Engineer: The target is an ancillary subunit of the SecYEG translocon from Gammaproteobacteria, possibly just one domain. The site is a largely helical surface, and the binder is a 92-residue minibinder.

Target: MDVHASEKEQIESLKKWWKENGSSLITGALLGLSLIFGARAWMNWKDTQAENASNSYAVMQTALKQNDLEMVRNQASQLISQSSGSGYAVLAALVLAKLAVQDGELAAAQAQLEWALEHAKTPQLENIARSRLVRVLIDEKDYSQAAKVLAETTGVGEYQAIYAELEGDLAFAQGETASAAAAYRDALALLPATAPNVAYLRVKYENLAGKDAAAQ

Starting binder: MSEELREEIMDTLYETLVAETGDEELARLMVRATAEEARGIDDYYDLIFAANLVAVDLVLEFELKKRRGREMTYEDIREIVKGEIEISQFLR

The two are predicted to dock like this:
């Protein structure tokens, strides 16, 4: 019996498995970890605070559907001030940040996203708040702080492609075309080939490659 | 988005909801409502984000109803899912 042939077949099987399953493993790990940790952390909050926060959140949802932005701001502010330990308060801070961006109030959006990041109880909410904070900081042209916030991400797993795209956006905003293209290529390599968001990311990448080609 | 990628996200959502509720039939209803309300979401990360928000709110509301001695109905599920999908689209 040829032990070396069996060993080589085992190694080749592992390589093949990784190539065929790598993308699906990343997708499954991203969503599965996100949902499990999120649900567990939020179930441990106080019953009274959870019920009050749930009620305020439902009112905020209805107000948003009706485009009653004053009521949205009132309920979100109440969630943040009176239910700061609730996951609904973190979601309310994300809503306030979005409204601030829509109003052109980027400093207010930054403050809400920093609050959301500080109070996030799950990696999923942390990554949502952090990625949006980086976007706002880039839009404010605070590239130093955007880079600092991005550098604090370690072992990001589920948000790896999103953070790679944000690295590209940060480099692009600073006129660092080669670094931006490299970061966008890294982000593209992390996405399933059939994902529709690949089309937008590819346009960003190809716009930089087109400029390089034209300059040559 | 391919139907295969949608199915992967929905399958992961199902397994999470079974683990958190302990109820396979309820989890299937939750996933069905989510898949129906999320049909208009074609961006891969937007669908993952929406599924995360939906799962969190569904599990929180499930636990609140359980503690009150109430059952979660399919209408409860649809209302929660619809509201969270709307929030996810606003937050894009």
């Amino acid at each position: 019996m040829d032990v070396h042939a069996s060993e080589k077949e085992q190694i080749e099987s592992l390589k093949k498995w990784w190539k065929e399953n790598g993308s699906s493993l990343i997708t499954g790990a991203l969503l599965g970890l996100s949902l499990i940790f999120g649900a567990r952390a939020w179930m441990n909050w106080k019953d009274t605070q959870a019920e009050n926060a749930s009620n305020s959140y439902a009112v905020m949802q209805t107000a948003l559907k009706q485009n009653d932005l004053e009521m949205v701001r009132n309920q979100a502010s109440q969630l943040i001030s009176q239910s700061s330990g609730s996951g609904y308060a973190v979601l309310a801070a994300l809503v306030l940040a979005k409204l601030a961006v829509q109003d052109g109030e980027l400093a207010a959006a930054q403050a809400q996203l920093e609050w959301a990041l500080e109070h996030a109880k799950t990696p999923q909410l942390e990554n949502i708040a952090r990625s949006r904070l980086v976007r706002v900081l880039i839009d404010e042209k605070d590239y130093s702080q955007a880079a600092k916030v991005l550098a604090e991400t370690t072992g990001v797993g589920e948000y790896q492609a999103i953070y790679a795209e944000l690295e590209g956006d940060l480099a692009f905003a600073q006129g660092e075309t080669a670094s931006a293209a490299a970061a966008y290529r890294d982000a593209l390599a992390l996405l399933p080939a059939t994902a529709p968001n690949v089309a937008y990311l590819r346009v960003k990448y190809e716009n930089l490659a087109g400029k390089d080609a034209a300059a040559q | 988005m391919s139907e295969e990628l949608r199915e992967e996200i929905m399958d992961t959502l199902y397994e999470t909801l079974v683990a958190e509720t302990g109820d396979e039939e309820l989890a299937r209803l939750m996933v069905r409502a989510t898949a129906e309300e999320a049909r208009g979401i074609d961006d891969y990360y937007d669908l993952i984000f929406a599924a995360n928000l939906v799962a969190v709110d569904l599990v929180l509301e499930f636990e609140l109803k359980k503690r009150r001695g109430r059952e979660m109905t399919y209408e409860d599920i649809r209302e929660i899912v619809k509201g969270e999908i709307e929030i996810s689209q606003f937050l894009r």

Analyst: All structures here are computed, and each mutation's effect is inferred from the predicted interface, not measured.

Engineer: What does E20D/L60A do in the first round?

Analyst: The prediction is about level, so the start remains the running best. Binder position 20, in helix 1, only grazes the target either way. In helix 3, Leu60 rests against target Trp42 and Tyr88, whereas the smaller alanine meets target Met43.

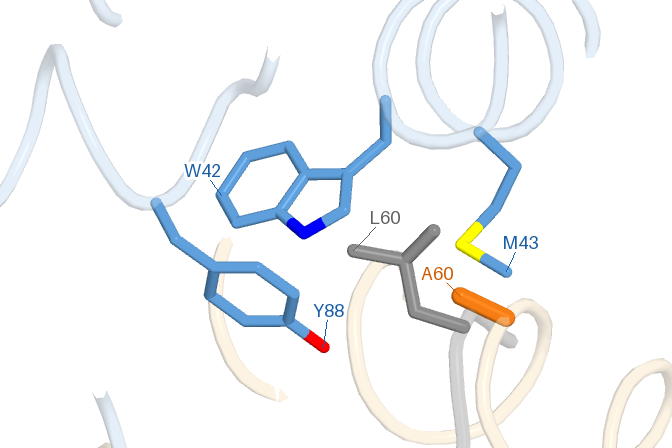
L60A near target Trp42, Met43 and Tyr88, with the old side chain gray, the new one orange and target residues blue. In every panel, a dashed line is a polar contact in that particular model; the text counts only contacts that most of the models share.

Engineer: And I48V, in helix 3?

Analyst: It comes out behind in the prediction. Binder Ile48 brushes target Leu31, while valine, one carbon smaller, has no stable contact. Binder Leu53 also leaves target Leu91, suggesting looser packing nearby.

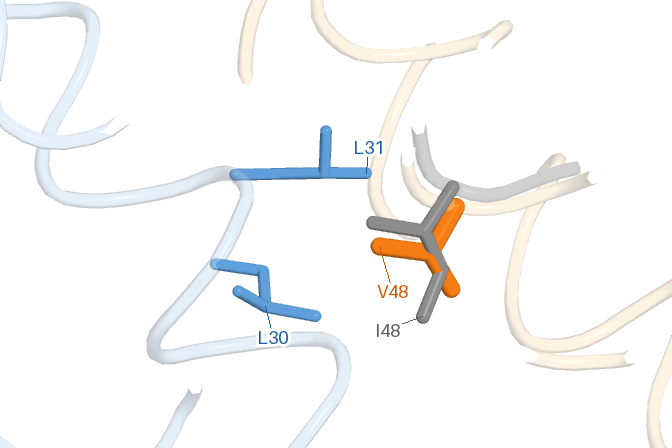
I48V beside target Leu30 and Leu31.

Engineer: What about L91R, in the tail?

Analyst: That is a much poorer predicted binder. Binder Leu91 lies against target Leu94 and Val95, and its backbone hydrogen-bonds to target Arg132. Arginine keeps none of this, probably because a charge suits that greasy patch badly.

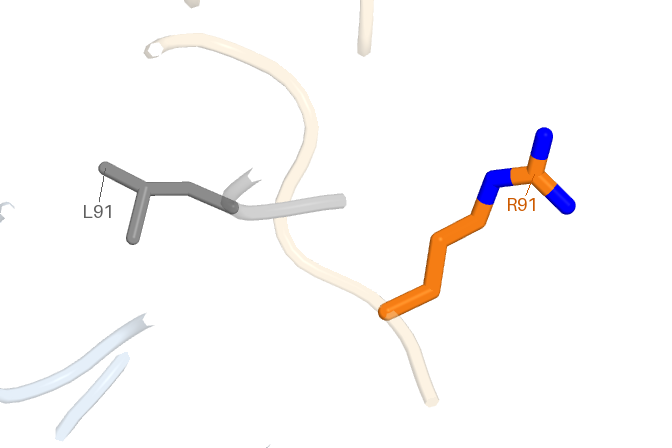
L91R, with the old binder overlaid on the new pose and no target residue close enough to draw.

Engineer: How does E20W/F90H fare?

Analyst: It falls far behind in the prediction. Binder Trp20 reaches target Thr122. But where the tail's Phe90 covers target Leu64, Val95, Lys98 and Leu99, the more polar histidine keeps only Leu64. That loss is a plausible cause, though either mutation could be responsible.

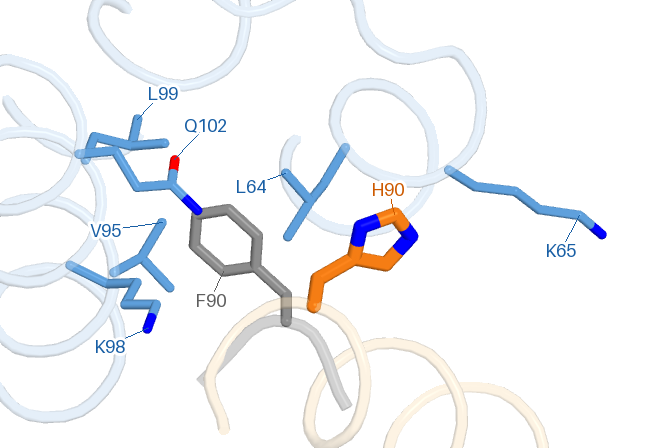
F90H with target Leu64, Lys65, Val95, Lys98, Leu99 and Gln102.

Engineer: What happens with E84Q, in helix 4?

Analyst: It is a better predicted binder and becomes the running best. Glutamate and glutamine both hydrogen-bond to target Tyr57 and Gln61 and lean on that tyrosine, so contacts don't explain the gain. Perhaps a neutral amide is easier to bury.

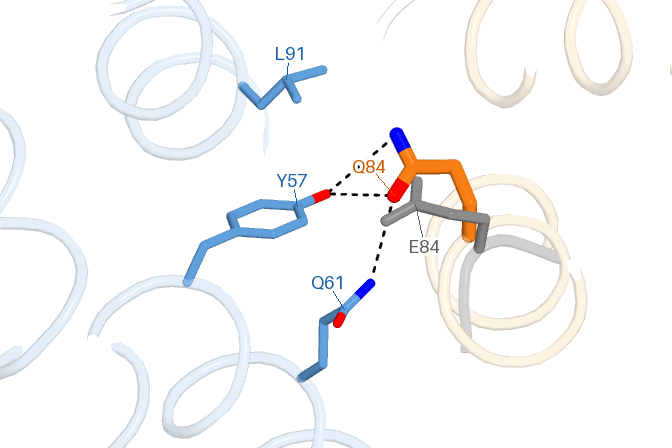
E84Q with target Tyr57, Gln61 and Leu91.

Engineer: With Gln84 in place, what about Y44V/I87L?

Analyst: The pair lands far behind in the prediction. Binder Tyr44, in helix 3, spreads over target Leu191, Pro192 and Ala195, while valine just skims target Pro196. In helix 4, the change to leucine moves position 87 from target Gln61 to Tyr57. Their effects can't be separated.

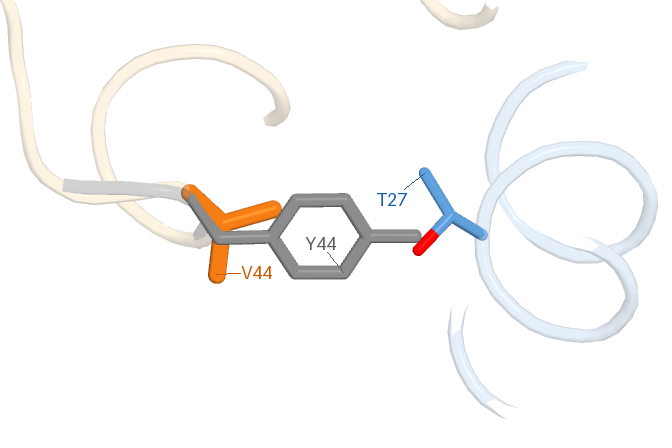
Y44V near target Thr27, with the old binder overlaid on the new pose.

Engineer: And Y44S/F90Q?

Analyst: This is a far poorer predicted binder. Binder Ser44 gives up the tyrosine's packing for a hydrogen bond to target Asn197, and binder Gln90 retains only target Leu64. New contacts elsewhere apparently cannot make up for losing both aromatic rings.

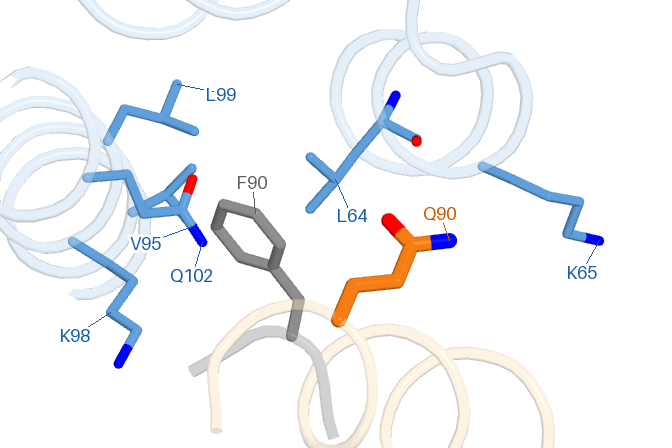
F90Q with target Leu64, Lys65, Val95, Lys98, Leu99 and Gln102.

Engineer: What does T16K/Q89G give?

Analyst: It comes out far ahead in the prediction and is the new running best. In helix 1, Thr16 hardly reaches target Gln124, but the long, positive lysine forms a salt bridge with target Glu158. Binder position 89 has no stable contact either way. The bridge is the visible explanation, though glycine may also help the tail bend.

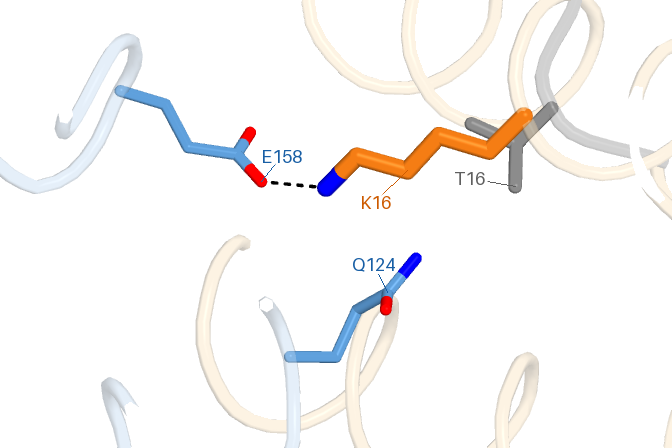
T16K with target Gln124 and Glu158.

Engineer: Building on that, how about Y44T?

Analyst: It is a poorer predicted binder. Threonine only brushes target Ala195, Pro196 and Asn197, and neighbouring binder Tyr45 loses target Leu191. This round isolates position 44, suggesting that the tyrosine's broad contact with that target loop matters.

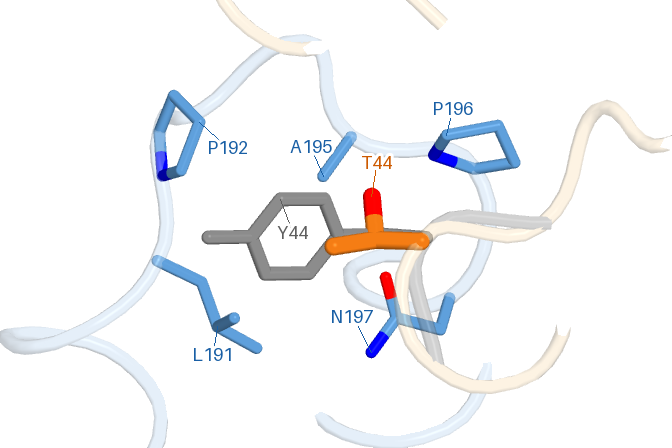
Y44T with target Leu191, Pro192, Ala195, Pro196 and Asn197.

Engineer: What about M1I/R68E?

Analyst: The prediction puts it far behind. Binder position 1 touches target Pro196 either way. Arg68, in helix 3, hydrogen-bonds to target Thr48 and the Asp47 backbone and forms a salt bridge with target Glu51. Glutamate loses all of these, and binder Arg70 loses its bridge to Glu51 too. Repulsion from this acidic patch is the likely reason, though it isn't isolated.

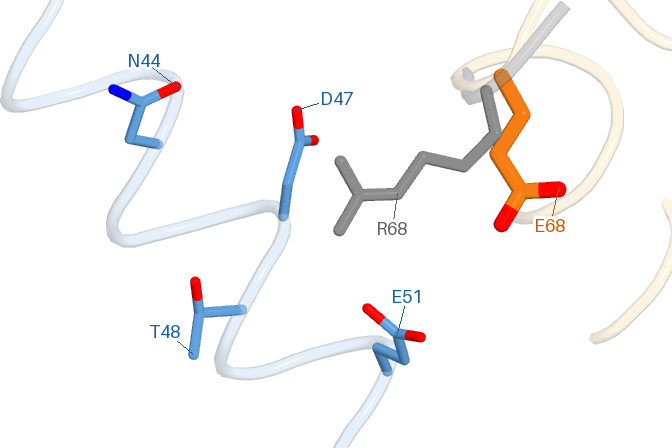
R68E with target Asn44, Asp47, Thr48 and Glu51.

Engineer: And L60I/I87N?

Analyst: It is a much poorer predicted binder. The pose moves, and binder Ile60 keeps target Tyr88 but loses Gly87. Binder Asn87 trades packing against target Gln61 for a hydrogen bond to target Tyr57, while binder Gln84 loses its bond to Gln61. Either altered shape or added polarity could be responsible.

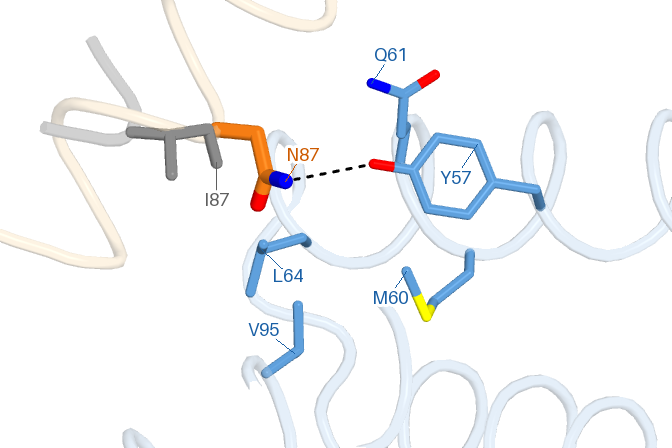
I87N with target Tyr57, Met60, Gln61, Leu64 and Val95.

Engineer: How does E86L, in helix 4, compare?

Analyst: It roughly ties in the prediction, so Glu86 stays. The glutamate's salt bridge to target Lys65 gives way to leucine packing against target Leu64 and Lys65. One interaction seems to offset the other.

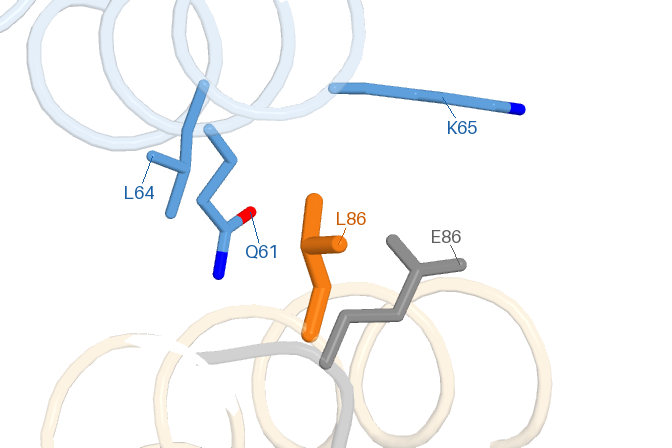
E86L with target Gln61, Leu64 and Lys65.

Engineer: What of M1L/Y44W?

Analyst: It trails far behind in the prediction. Binder Leu1 still meets target Pro196. Binder Trp44 keeps target Leu191 and Ala195 but misses Pro192. That small contact change hardly explains the drop, though the bulkier ring may fit poorly.

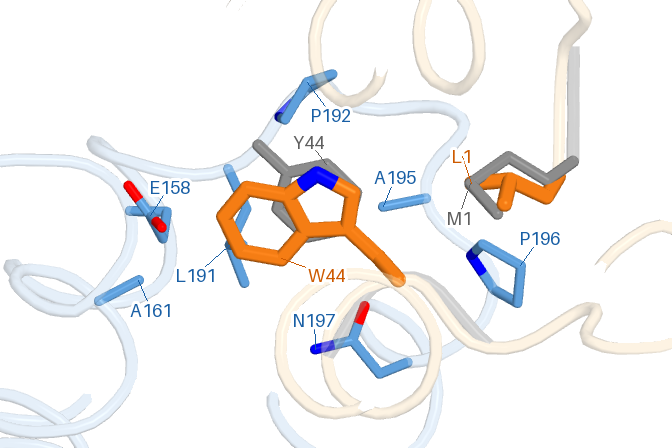
Y44W and M1L with target Glu158, Ala161, Leu191, Pro192, Ala195, Pro196 and Asn197.

Engineer: And E61D, in helix 3?

Analyst: The prediction hardly changes, and Glu61 stays. The shorter aspartate loses the hydrogen bonds to target Ser54 and Tyr88, so these seem to contribute little.

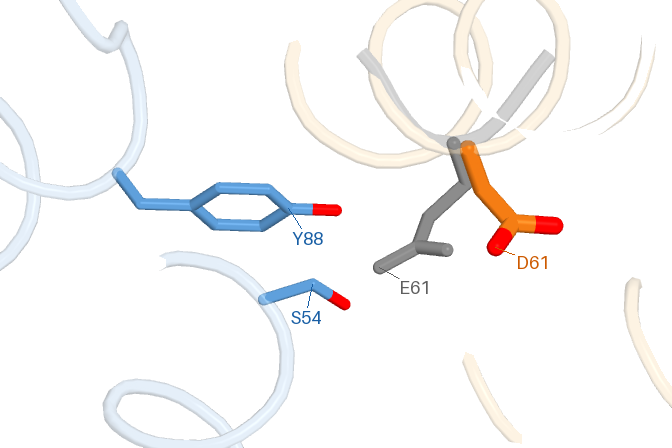
E61D with target Ser54 and Tyr88.

Engineer: What does Y44L/F90Y do?

Analyst: It makes a far poorer predicted binder. Binder Tyr90 keeps most of the phenylalanine's packing and hydrogen-bonds to target Gln102. Binder Leu44, however, only grazes target Pro196, and the pose changes, with binder Met1, Leu5 and Tyr45 losing contacts. That points toward position 44 without clearing Tyr90.

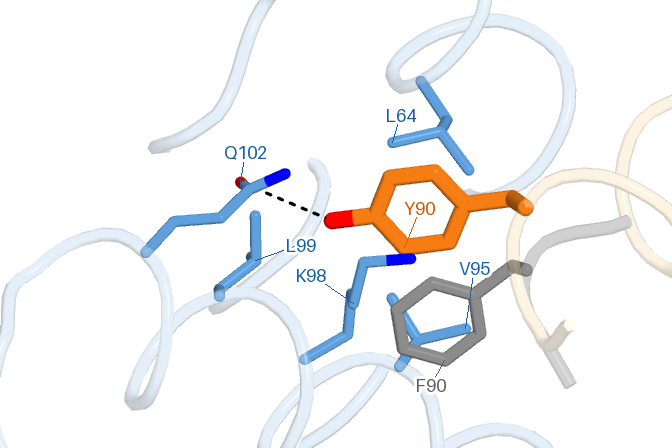
F90Y with target Leu64, Val95, Lys98, Leu99 and Gln102, the old binder overlaid on the new pose.

Engineer: How about T12N/D43G?

Analyst: It is about even in the prediction and isn't kept. Binder position 12, in helix 1, skims target Glu158 either way, and loop position 43 goes from brushing target Asn197 to brushing Pro196. Both look peripheral.

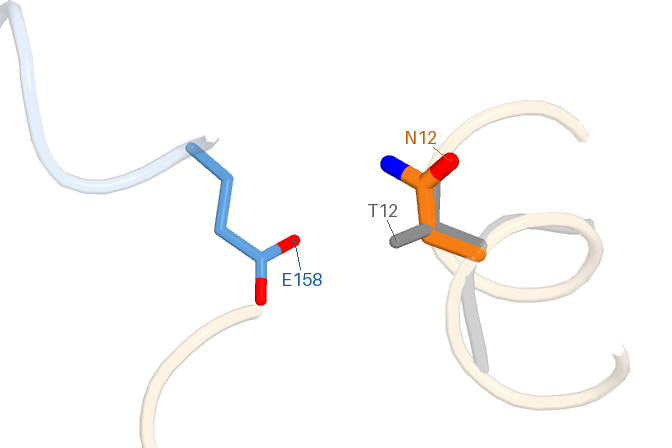
T12N beside target Glu158.

Engineer: And D57H/L91M?

Analyst: It comes out ahead in the prediction and becomes the running best. In helix 3, Asp57 makes only glancing contact, whereas histidine's ring settles against target Tyr57 and Leu91. Binder Met91 leaves the leucine's contacts for target Val101, and binder Phe49 gains target Tyr159 and Ile162. Improved packing is plausible, but neither mutation can take sole credit.

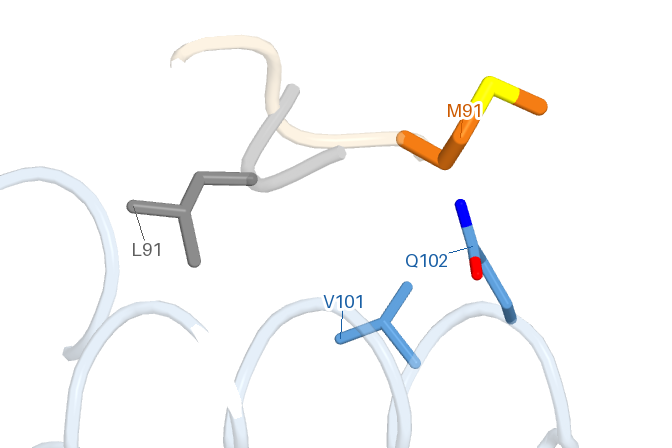
L91M with target Val101 and Gln102, the old binder overlaid on the new pose.

Engineer: Which design is best overall?

Analyst: The one carrying T16K/D57H/E84Q/Q89G/L91M. It is a far better predicted binder than the start, with a confidently modelled interface.

Final binder: MSEELREEIMDTLYEKLVAETGDEELARLMVRATAEEARGIDDYYDLIFAANLVAVHLVLEFELKKRRGREMTYEDIREIVKGQIEISGFMR

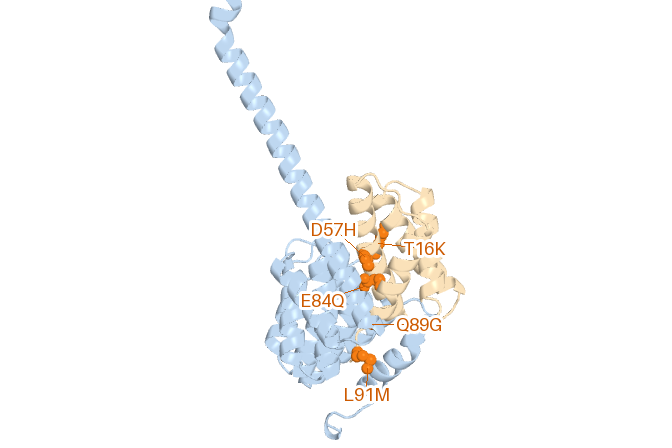
The final complex, with the target pale blue, the binder pale orange and side chains that differ from the start as orange spheres.

Engineer: So what does this target want from a binder?

Analyst: The predictions favor a largely hydrophobic helix 3 with complementary charges around it. Tyrosine at binder position 44 suits the target's Leu191 to Ala195 loop, and isoleucine is preferred to valine at 48. Binder Tyr45, Phe49, Leu53, Val56 and Leu60 continue that face, though most are untested. Positive residues at binder positions 16 and 68 pair with target Glu158 and Glu51, while binder His57 and neutral Gln84 meet target Tyr57.

Near the tail, they favor Ile87, Phe90 and a nonpolar residue at 91, with Phe90 finally resting on target Ala97, Lys98, Val101, Arg132 and Val136. Binder positions 12, 43, 61 and 86 look more tolerant. The predictions argue against replacing binder Tyr44 or putting arginine at 91 and, less firmly because those mutations come in pairs, against an acid at 68 or polar side chains at 87 and 90.